Mutations in a nanobody designed against a Lacibacter redoxin domain-containing protein

The target is a redoxin domain-containing protein from Lacibacter: MRNILFTVVLFLAAFNIQAQTKADTIPAHLQNLRLPDFKLLLTDSSTSFYTEQLSKKKTTVLMSFSPDCDHCKNQTKELIENIQKLKSVQIVMATTYPFEMMKQFYIDYQISTYKNIIMGRDVLYFFPKYYRNHYLPLITIYNKNGELIHYFDGGVPTAKLIELATK

The starting nanobody, numbered sequentially like the target, is: QVQLQESGGGLVQSGGSLRLSCAASRNDSRIIAMGWYRQAPGNQRELVASISGNGSTNYVDSVKGRFTISRDIAENTVYLQMNSLNPEDTAVYYCKGLILLGRELDQYWGKGTQVTVSS

Here is the predicted structure of the unmutated complex.
């Protein structure tokens, strides 16, 4: 009888711990709100771009995308059509897709003509591992202090993006 | 969408204590990080204390040792315990939360609660 009662108490304690842990925790990918350290391979296939090269005086918009994603294409088109309203913002566009697909996208949207847009390949799959997004594009906004202030898994209307990023 | 509501303000004698609470209106939202701000008449709104996603806290020098920010994740509520209050602490206190709702993380302000410390 004592062993059965002890087993039941431990079982109930285990259930309570599991329930509290699930209800009482902040999602792991949101515990660190700092702009992460990342490395992108640029369109020349040889130059790397690193987080520390970003201005510490500008709001940062990170956009995870794929070149064949319709929502990503629409987001990019609207971003470019409104790029003058975002000149104070530094924009990083990252894809895990093959380099040649990224390069074609870069040419198609004339990304080279926009000084505040950096596009590169996320060779190490850092962004999907770090953010654990379910949809594309993933858009994150970091303030001038490098702190995450907005996060959109599946894109955001460009008017709202401009409003949030240029305040 | 999400509303933050402060409570626990009021009138207190110098040397007294108050406990402020900030809660989100939606049970399907989650407070990821929170800051308490205050604004005295004629002044700009200033940060007082903050709690980050990992539970780390920060305080401005004028409140260190007197104020304590804490979070109850299960109740989706953040508190500010204010001890040893003095008249210079008189202000409207606001919470500002980084709130996860569905697929979006966004910032929301509370509507404010008055704290008045009489001499």

All structures and effects on binding here are computed from a model's assessment of the interface, not measured.

Design 1 changes binder Ile32 to Tyr in CDR1 and Leu105 to Trp in CDR3. Ile32 rests against target Ile26 and Leu30, while Leu105 contacts target Leu148 and Tyr151 and shares a backbone hydrogen bond with the latter. The modelled interface deteriorates sharply, so the starting sequence remains the parent, the best design so far. The mutant cannot be placed reliably, perhaps because one or both rings are too bulky.

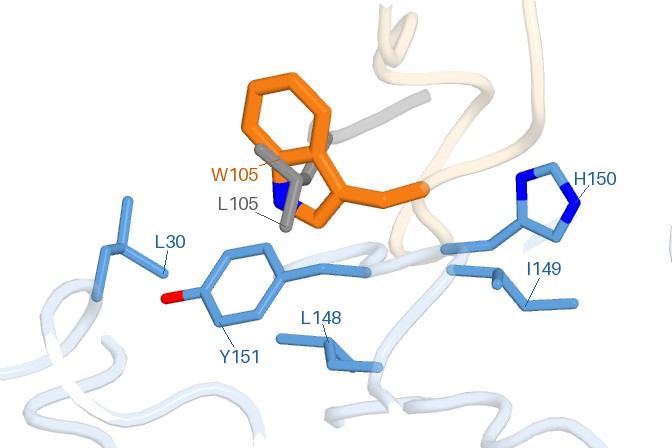
Leu105 to Trp is laid onto the parent's pose near target Leu148 and Tyr151, with the old side chain gray, the new one orange and target residues blue. Here and below, any dashes link polar atoms that lie close in one sampled model; the text goes by what most predictions agree on, which may be fewer bonds.

Design 2 changes Asp106 to Asn in CDR3, where the aspartate hydrogen-bonds to target His150 and forms a salt bridge with target Lys160. The modelled interface improves, and this becomes the parent. Asn106 gives up the salt bridge but keeps the hydrogen bond and settles against His150, suggesting that a neutral amide suits this strand better.

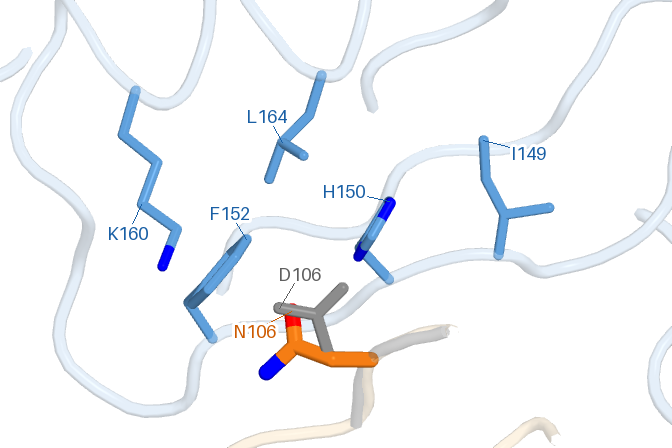
Asp106 to Asn is shown with target His150, Phe152 and Lys160.

Design 3 makes Leu105 to Trp alone, replacing the side chain that meets target Leu148 and Tyr151. A large deterioration follows, again with no dependable pose. Tryptophan here is enough to disrupt the model, probably through crowding.

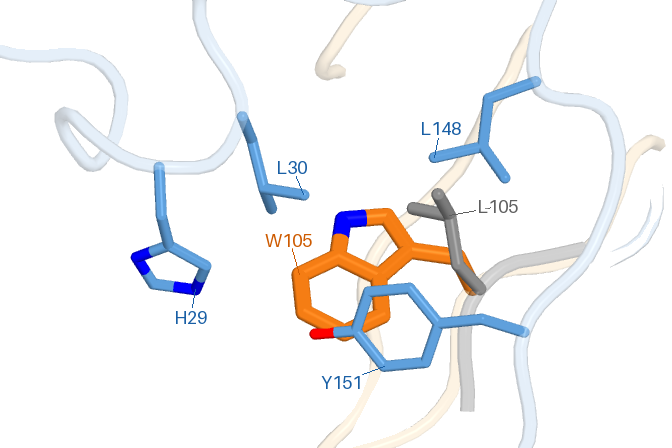
Leu105 to Trp is overlaid on the parent's pose beside target Leu148 and Tyr151.

Design 4 trims the same contact with target Leu148 and Tyr151 by changing Leu105 to Ala. The modelled interface holds about level, and the parent stays. The packing disappears, but the backbone bond to Tyr151 survives and binder Asn106 gains contact with target Phe152. The backbone may matter more here than the side chain.

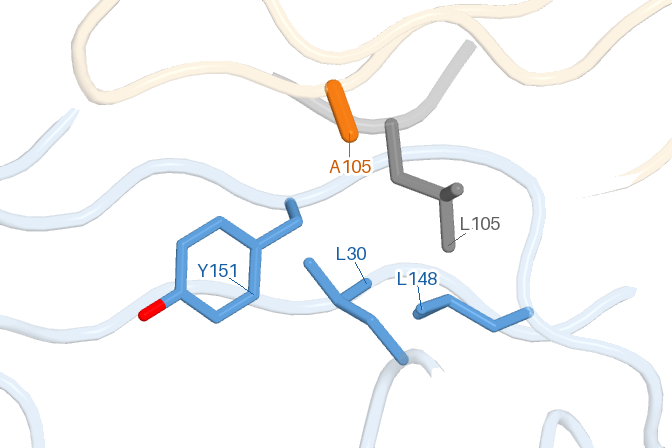
Leu105 to Ala appears with target Leu30, Leu148 and Tyr151.

Design 5 changes Leu100 to Trp in CDR3, where leucine only grazes target Leu30 and Tyr151. There is little net change, and the mutation is set aside. Tryptophan lies against both residues and binder Asn106 reaches target Phe152, but binder Asn54 loses its packing with target Gln31. The gains and loss may cancel.

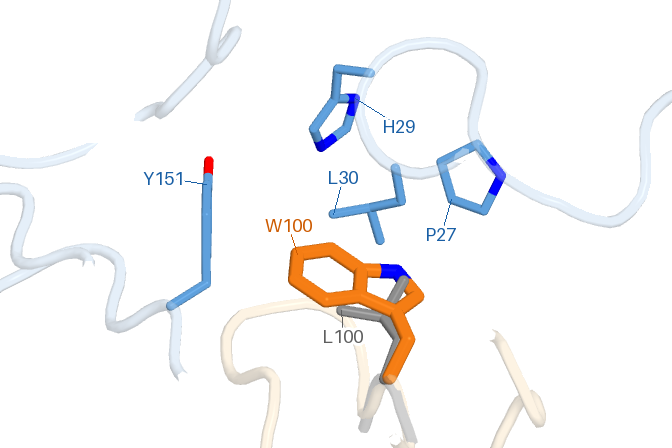
Leu100 to Trp is drawn among target Pro27, His29, Leu30 and Tyr151.

Design 6 changes Ile32 to Met at the CDR1 contact with target Ile26 and Leu30. The modelled interface deteriorates badly, and the binder's placement becomes uncertain. Since methionine is also hydrophobic, the patch may need isoleucine's compact, branched shape.

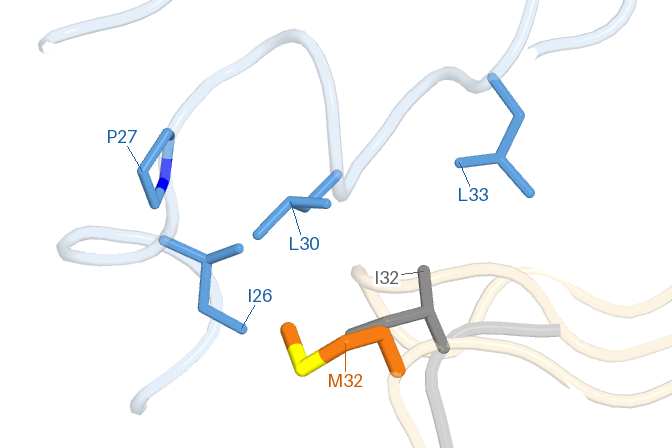
Ile32 to Met is shown near target Ile26, Leu30 and Leu33.

In design 7, Asn106 to Tyr replaces the amide that touches and hydrogen-bonds to target His150. The result is far worse than the parent. No reliable pose emerges to explain it, though a large ring may not fit where a short polar group does.

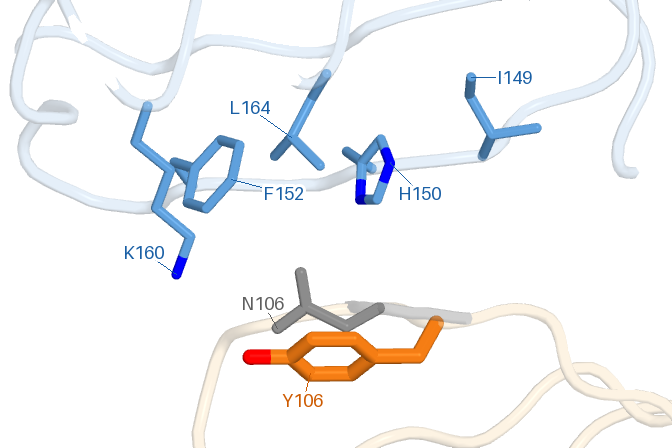
Asn106 to Tyr appears beside target His150, Phe152 and Lys160.

Design 8 combines Met34 to Ala in CDR1 with Leu100 to Trp. Met34 has no consistent target contact, and Leu100 brushes target Leu30 and Tyr151. The modelled interface is essentially unchanged, and neither mutation is kept. Trp100 again makes fuller contact with both residues, while Ala34, like methionine, has no steady partner on the target.

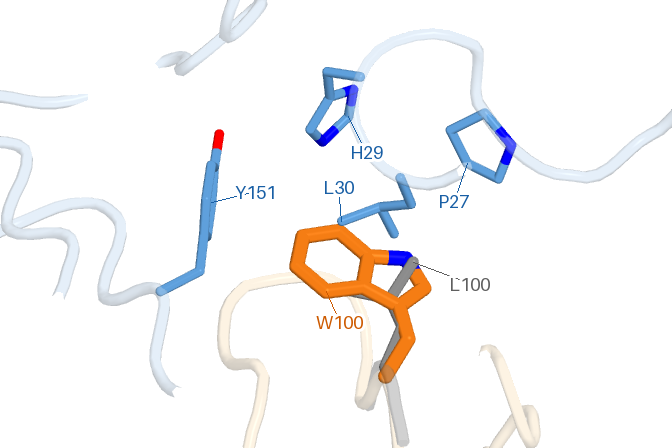
Leu100 to Trp is pictured with target Leu30 and Tyr151.

Design 9 changes Leu98 to Tyr in CDR3, where leucine sits against target Leu33 and Ile149. This makes the modelled interface much worse and leaves the pose unresolved. A larger ring carrying a hydroxyl probably fits poorly against these aliphatic side chains.

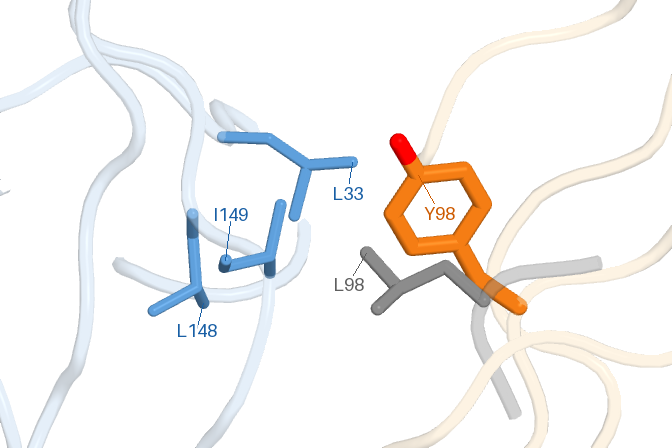
Leu98 to Tyr is shown with target Leu33, Leu148 and Ile149.

Design 10 pairs Leu98 to Phe, at the contact with target Leu33 and Ile149, with Leu105 to Ser, at the contact with target Leu148 and Tyr151. The modelled interface deteriorates steeply. Phe98 keeps its partners and adds Leu148, Ser105 retains only the backbone bond, and binder Gln107 gains a backbone bond to Ile149. These contacts do not explain the drop, and either mutation could be responsible.

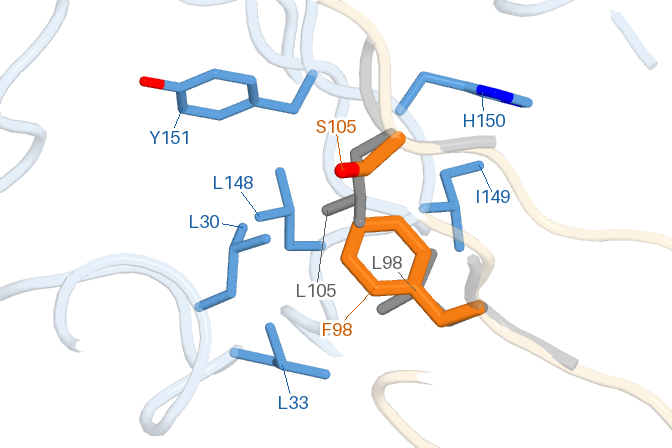
Leu98 to Phe and Leu105 to Ser appear with target Leu33, Leu148, Ile149 and Tyr151.

Design 11 changes binder Arg30 to Leu in CDR1, where arginine hydrogen-bonds to the backbone of target Thr25. The modelled interface improves, giving a new parent. The leucine lies against target Ile26 and Pro27, and binder Asn106 picks up target Phe152. Covering this nonpolar patch seems more useful than a hydrogen bond from a long, flexible side chain.

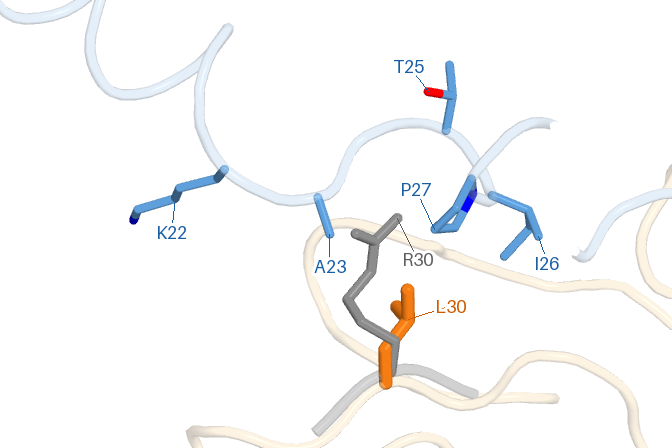
Arg30 to Leu is drawn beside target Thr25, Ile26 and Pro27.

Design 12 makes Leu100 to Trp and Gln107 to Pro in CDR3. In this parent, Leu100 contacts target Leu30 and Gln107 contacts target Ile149. Together they improve the modelled interface, and both are carried forward. Trp100 spans target Leu30 and Tyr151, while Pro107 meets target His150 and may stiffen the loop. Trp100 made little difference in an earlier parent, which hints at a role for proline, but neither is tested alone in this one.

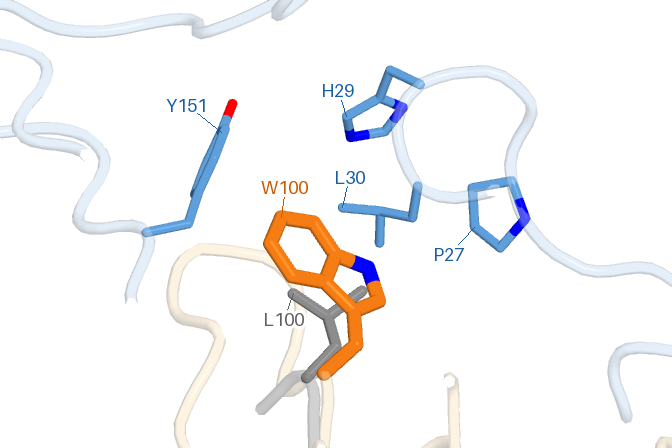
Leu100 to Trp is shown among target Pro27, His29, Leu30 and Tyr151.

Design 13 changes Leu105 to Phe, where leucine still touches target Leu148 and Tyr151. The modelled interface deteriorates greatly. The ring keeps those contacts and adds target Leu33, Ile149 and His150, but binder Leu98 loses Leu33 and Ile149. Phenylalanine apparently gains its contacts by displacing a neighbor.

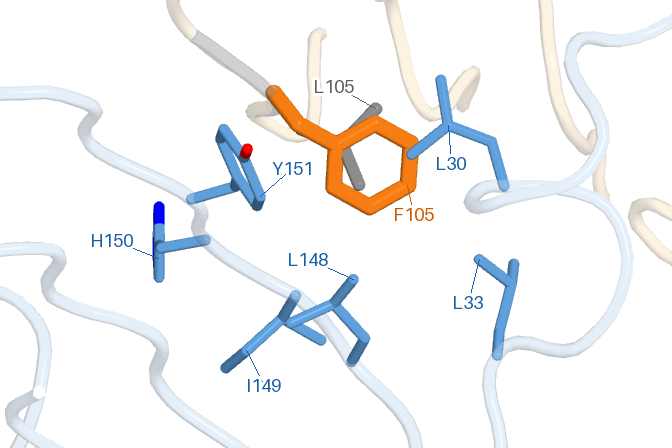
Leu105 to Phe appears with target Leu33 and Leu148 through Tyr151.

Design 14 reverts Asn106 to Asp and Pro107 to Gln. Both parent residues touch target His150, and Asn106 also hydrogen-bonds to it and contacts target Phe152. The outcome is a large deterioration. Asp106 recovers the salt bridge to target Lys160, Gln107 returns to target Ile149, and both hydrogen-bond to His150. Their packing against His150 and Phe152 is gone, however, and may be worth more than the added polar bonds.

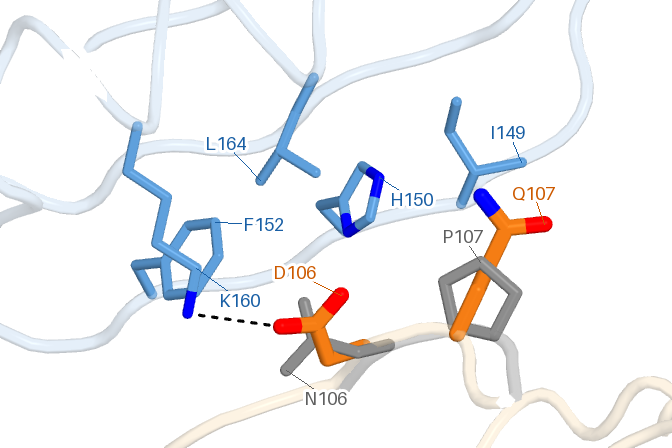
Asn106 to Asp and Pro107 to Gln are shown with target Ile149, His150, Phe152 and Lys160.

Design 15 changes Ile31 to Leu in CDR1 and Gly53 to Phe in CDR2. Ile31 skims target Ile26, and Gly53 lightly touches target Ile26, Leu30, Gln31 and Leu33. The modelled interface comes out far worse. Leu31 makes no lasting contact, while Phe53 meets target Ala23, Ile26 and Gln31. Binder Asn54 loses its backbone bond and packing with Gln31, and binder Leu30 leaves target Pro27. The ring may wedge the surfaces apart, though its effect is not isolated.

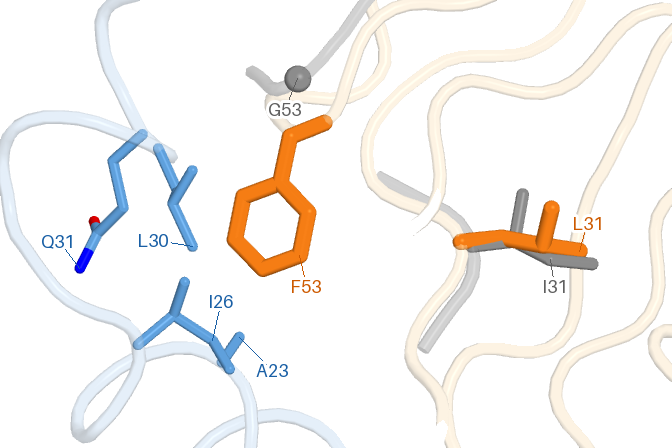
Ile31 to Leu and Gly53 to Phe appear near target Ala23, Ile26 and Gln31, with the parent laid onto the new pose.

Design 16 makes Glu104 to Phe and Leu105 to Phe in CDR3. Glu104 lies against target Phe152, and Leu105 against target Leu148 and Tyr151. The modelled interface deteriorates heavily. Phe104 keeps Phe152, Phe105 spreads onto target Leu30, Leu33 and Ile149, and binder Trp100 reaches target Pro27. Meanwhile binder Leu30, Asn54 and Ile73 lose packing with target Pro27, Gln31 and Asp24, respectively. Phe105 is damaging alone, so the effect of Phe104 is unclear.

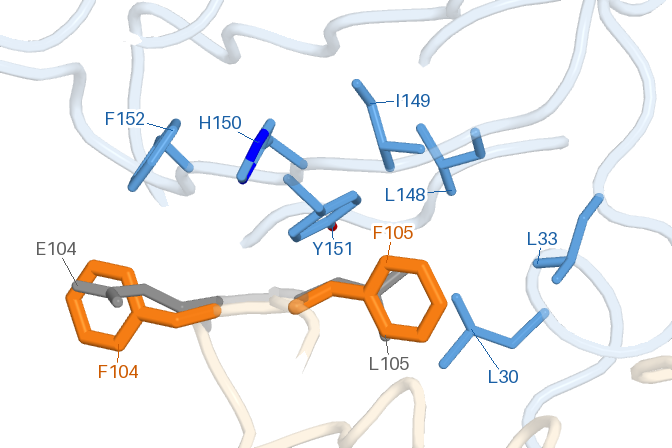
Glu104 to Phe and Leu105 to Phe are drawn with target Leu30, Leu33 and Leu148 through Phe152.

Design 17 changes Leu105 to Met at the same contact with target Leu148 and Tyr151. The modelled interface is about as good as before, and the parent is retained. Methionine preserves leucine's contacts and adds target Leu30. Its flexible chain presumably adapts to a space that rigid rings cannot.

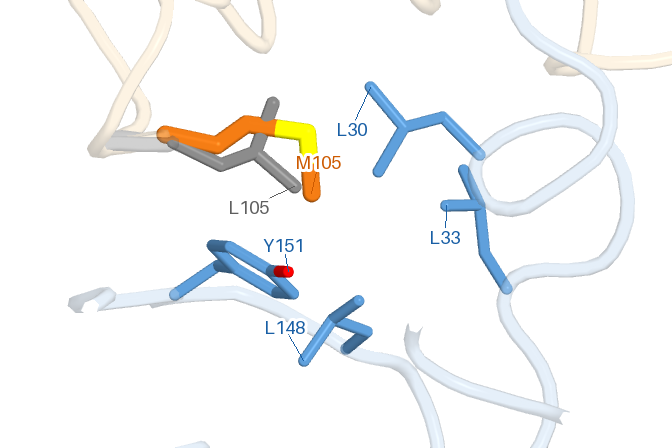
Leu105 to Met is shown beside target Leu30, Leu148 and Tyr151.

Design 18 changes Gly53 to Arg, where glycine just reaches target Ile26, Leu30, Gln31 and Leu33. A severe deterioration results. Arginine only brushes target Ile26 and Leu30, while binder Leu30 loses target Ile26 and Pro27 and binder Ile32 loses Ile26. As with phenylalanine, a large side chain here seems to push neighboring contacts apart.

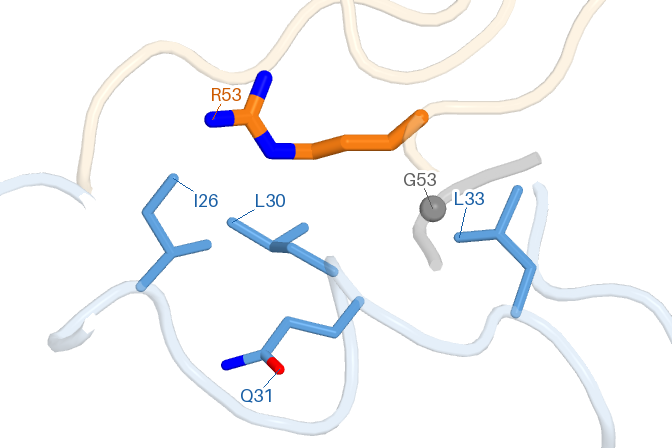
Gly53 to Arg appears with target Ile26, Leu30, Gln31 and Leu33.

The best overall is design 12, carrying Arg30 to Leu, Leu100 to Trp, Asp106 to Asn and Gln107 to Pro. Its interface is confidently predicted and far better in the model than the starting one. Its sequence is: QVQLQESGGGLVQSGGSLRLSCAASRNDSLIIAMGWYRQAPGNQRELVASISGNGSTNYVDSVKGRFTISRDIAENTVYLQMNSLNPEDTAVYYCKGLIWLGRELNPYWGKGTQVTVSS

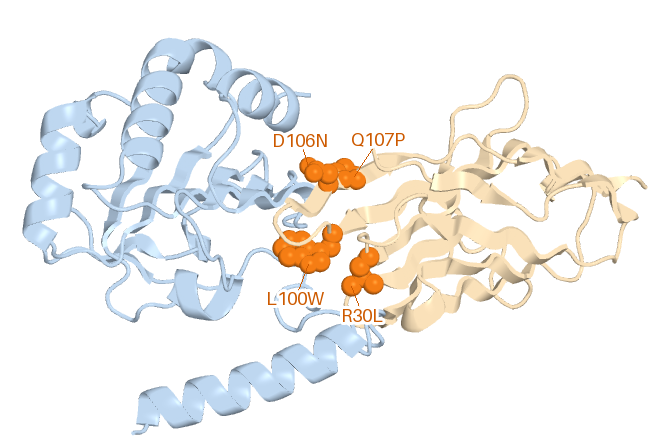
The final complex shows the target in pale blue and the binder in pale orange, with mutated side chains as orange spheres.

The predictions favor a binder that covers two parts of this target. Along the target loop from Asp24 to Leu33, they favor aliphatic side chains at binder Leu30, Ile32 and Leu98. Framework Arg71 and Ile73 add packing around target Ile26, and glycine at binder position 53 appears to leave room for these contacts and for Asn54's backbone bond to target Gln31.

Along the target strand from Ile149 to Asp153, they favor backbone hydrogen bonds from binder Arg103 and Leu105, a small neutral amide at 106, and Pro107 against target His150 in combination with Trp100 across target Leu30 and Tyr151. Binder position 105 accepts leucine, methionine or alanine. The changes to avoid, by these predictions, are aromatic rings at 98, 105 or 106, bulky residues at 53, replacing Ile32, and restoring the charge at 106 for the sake of a salt bridge.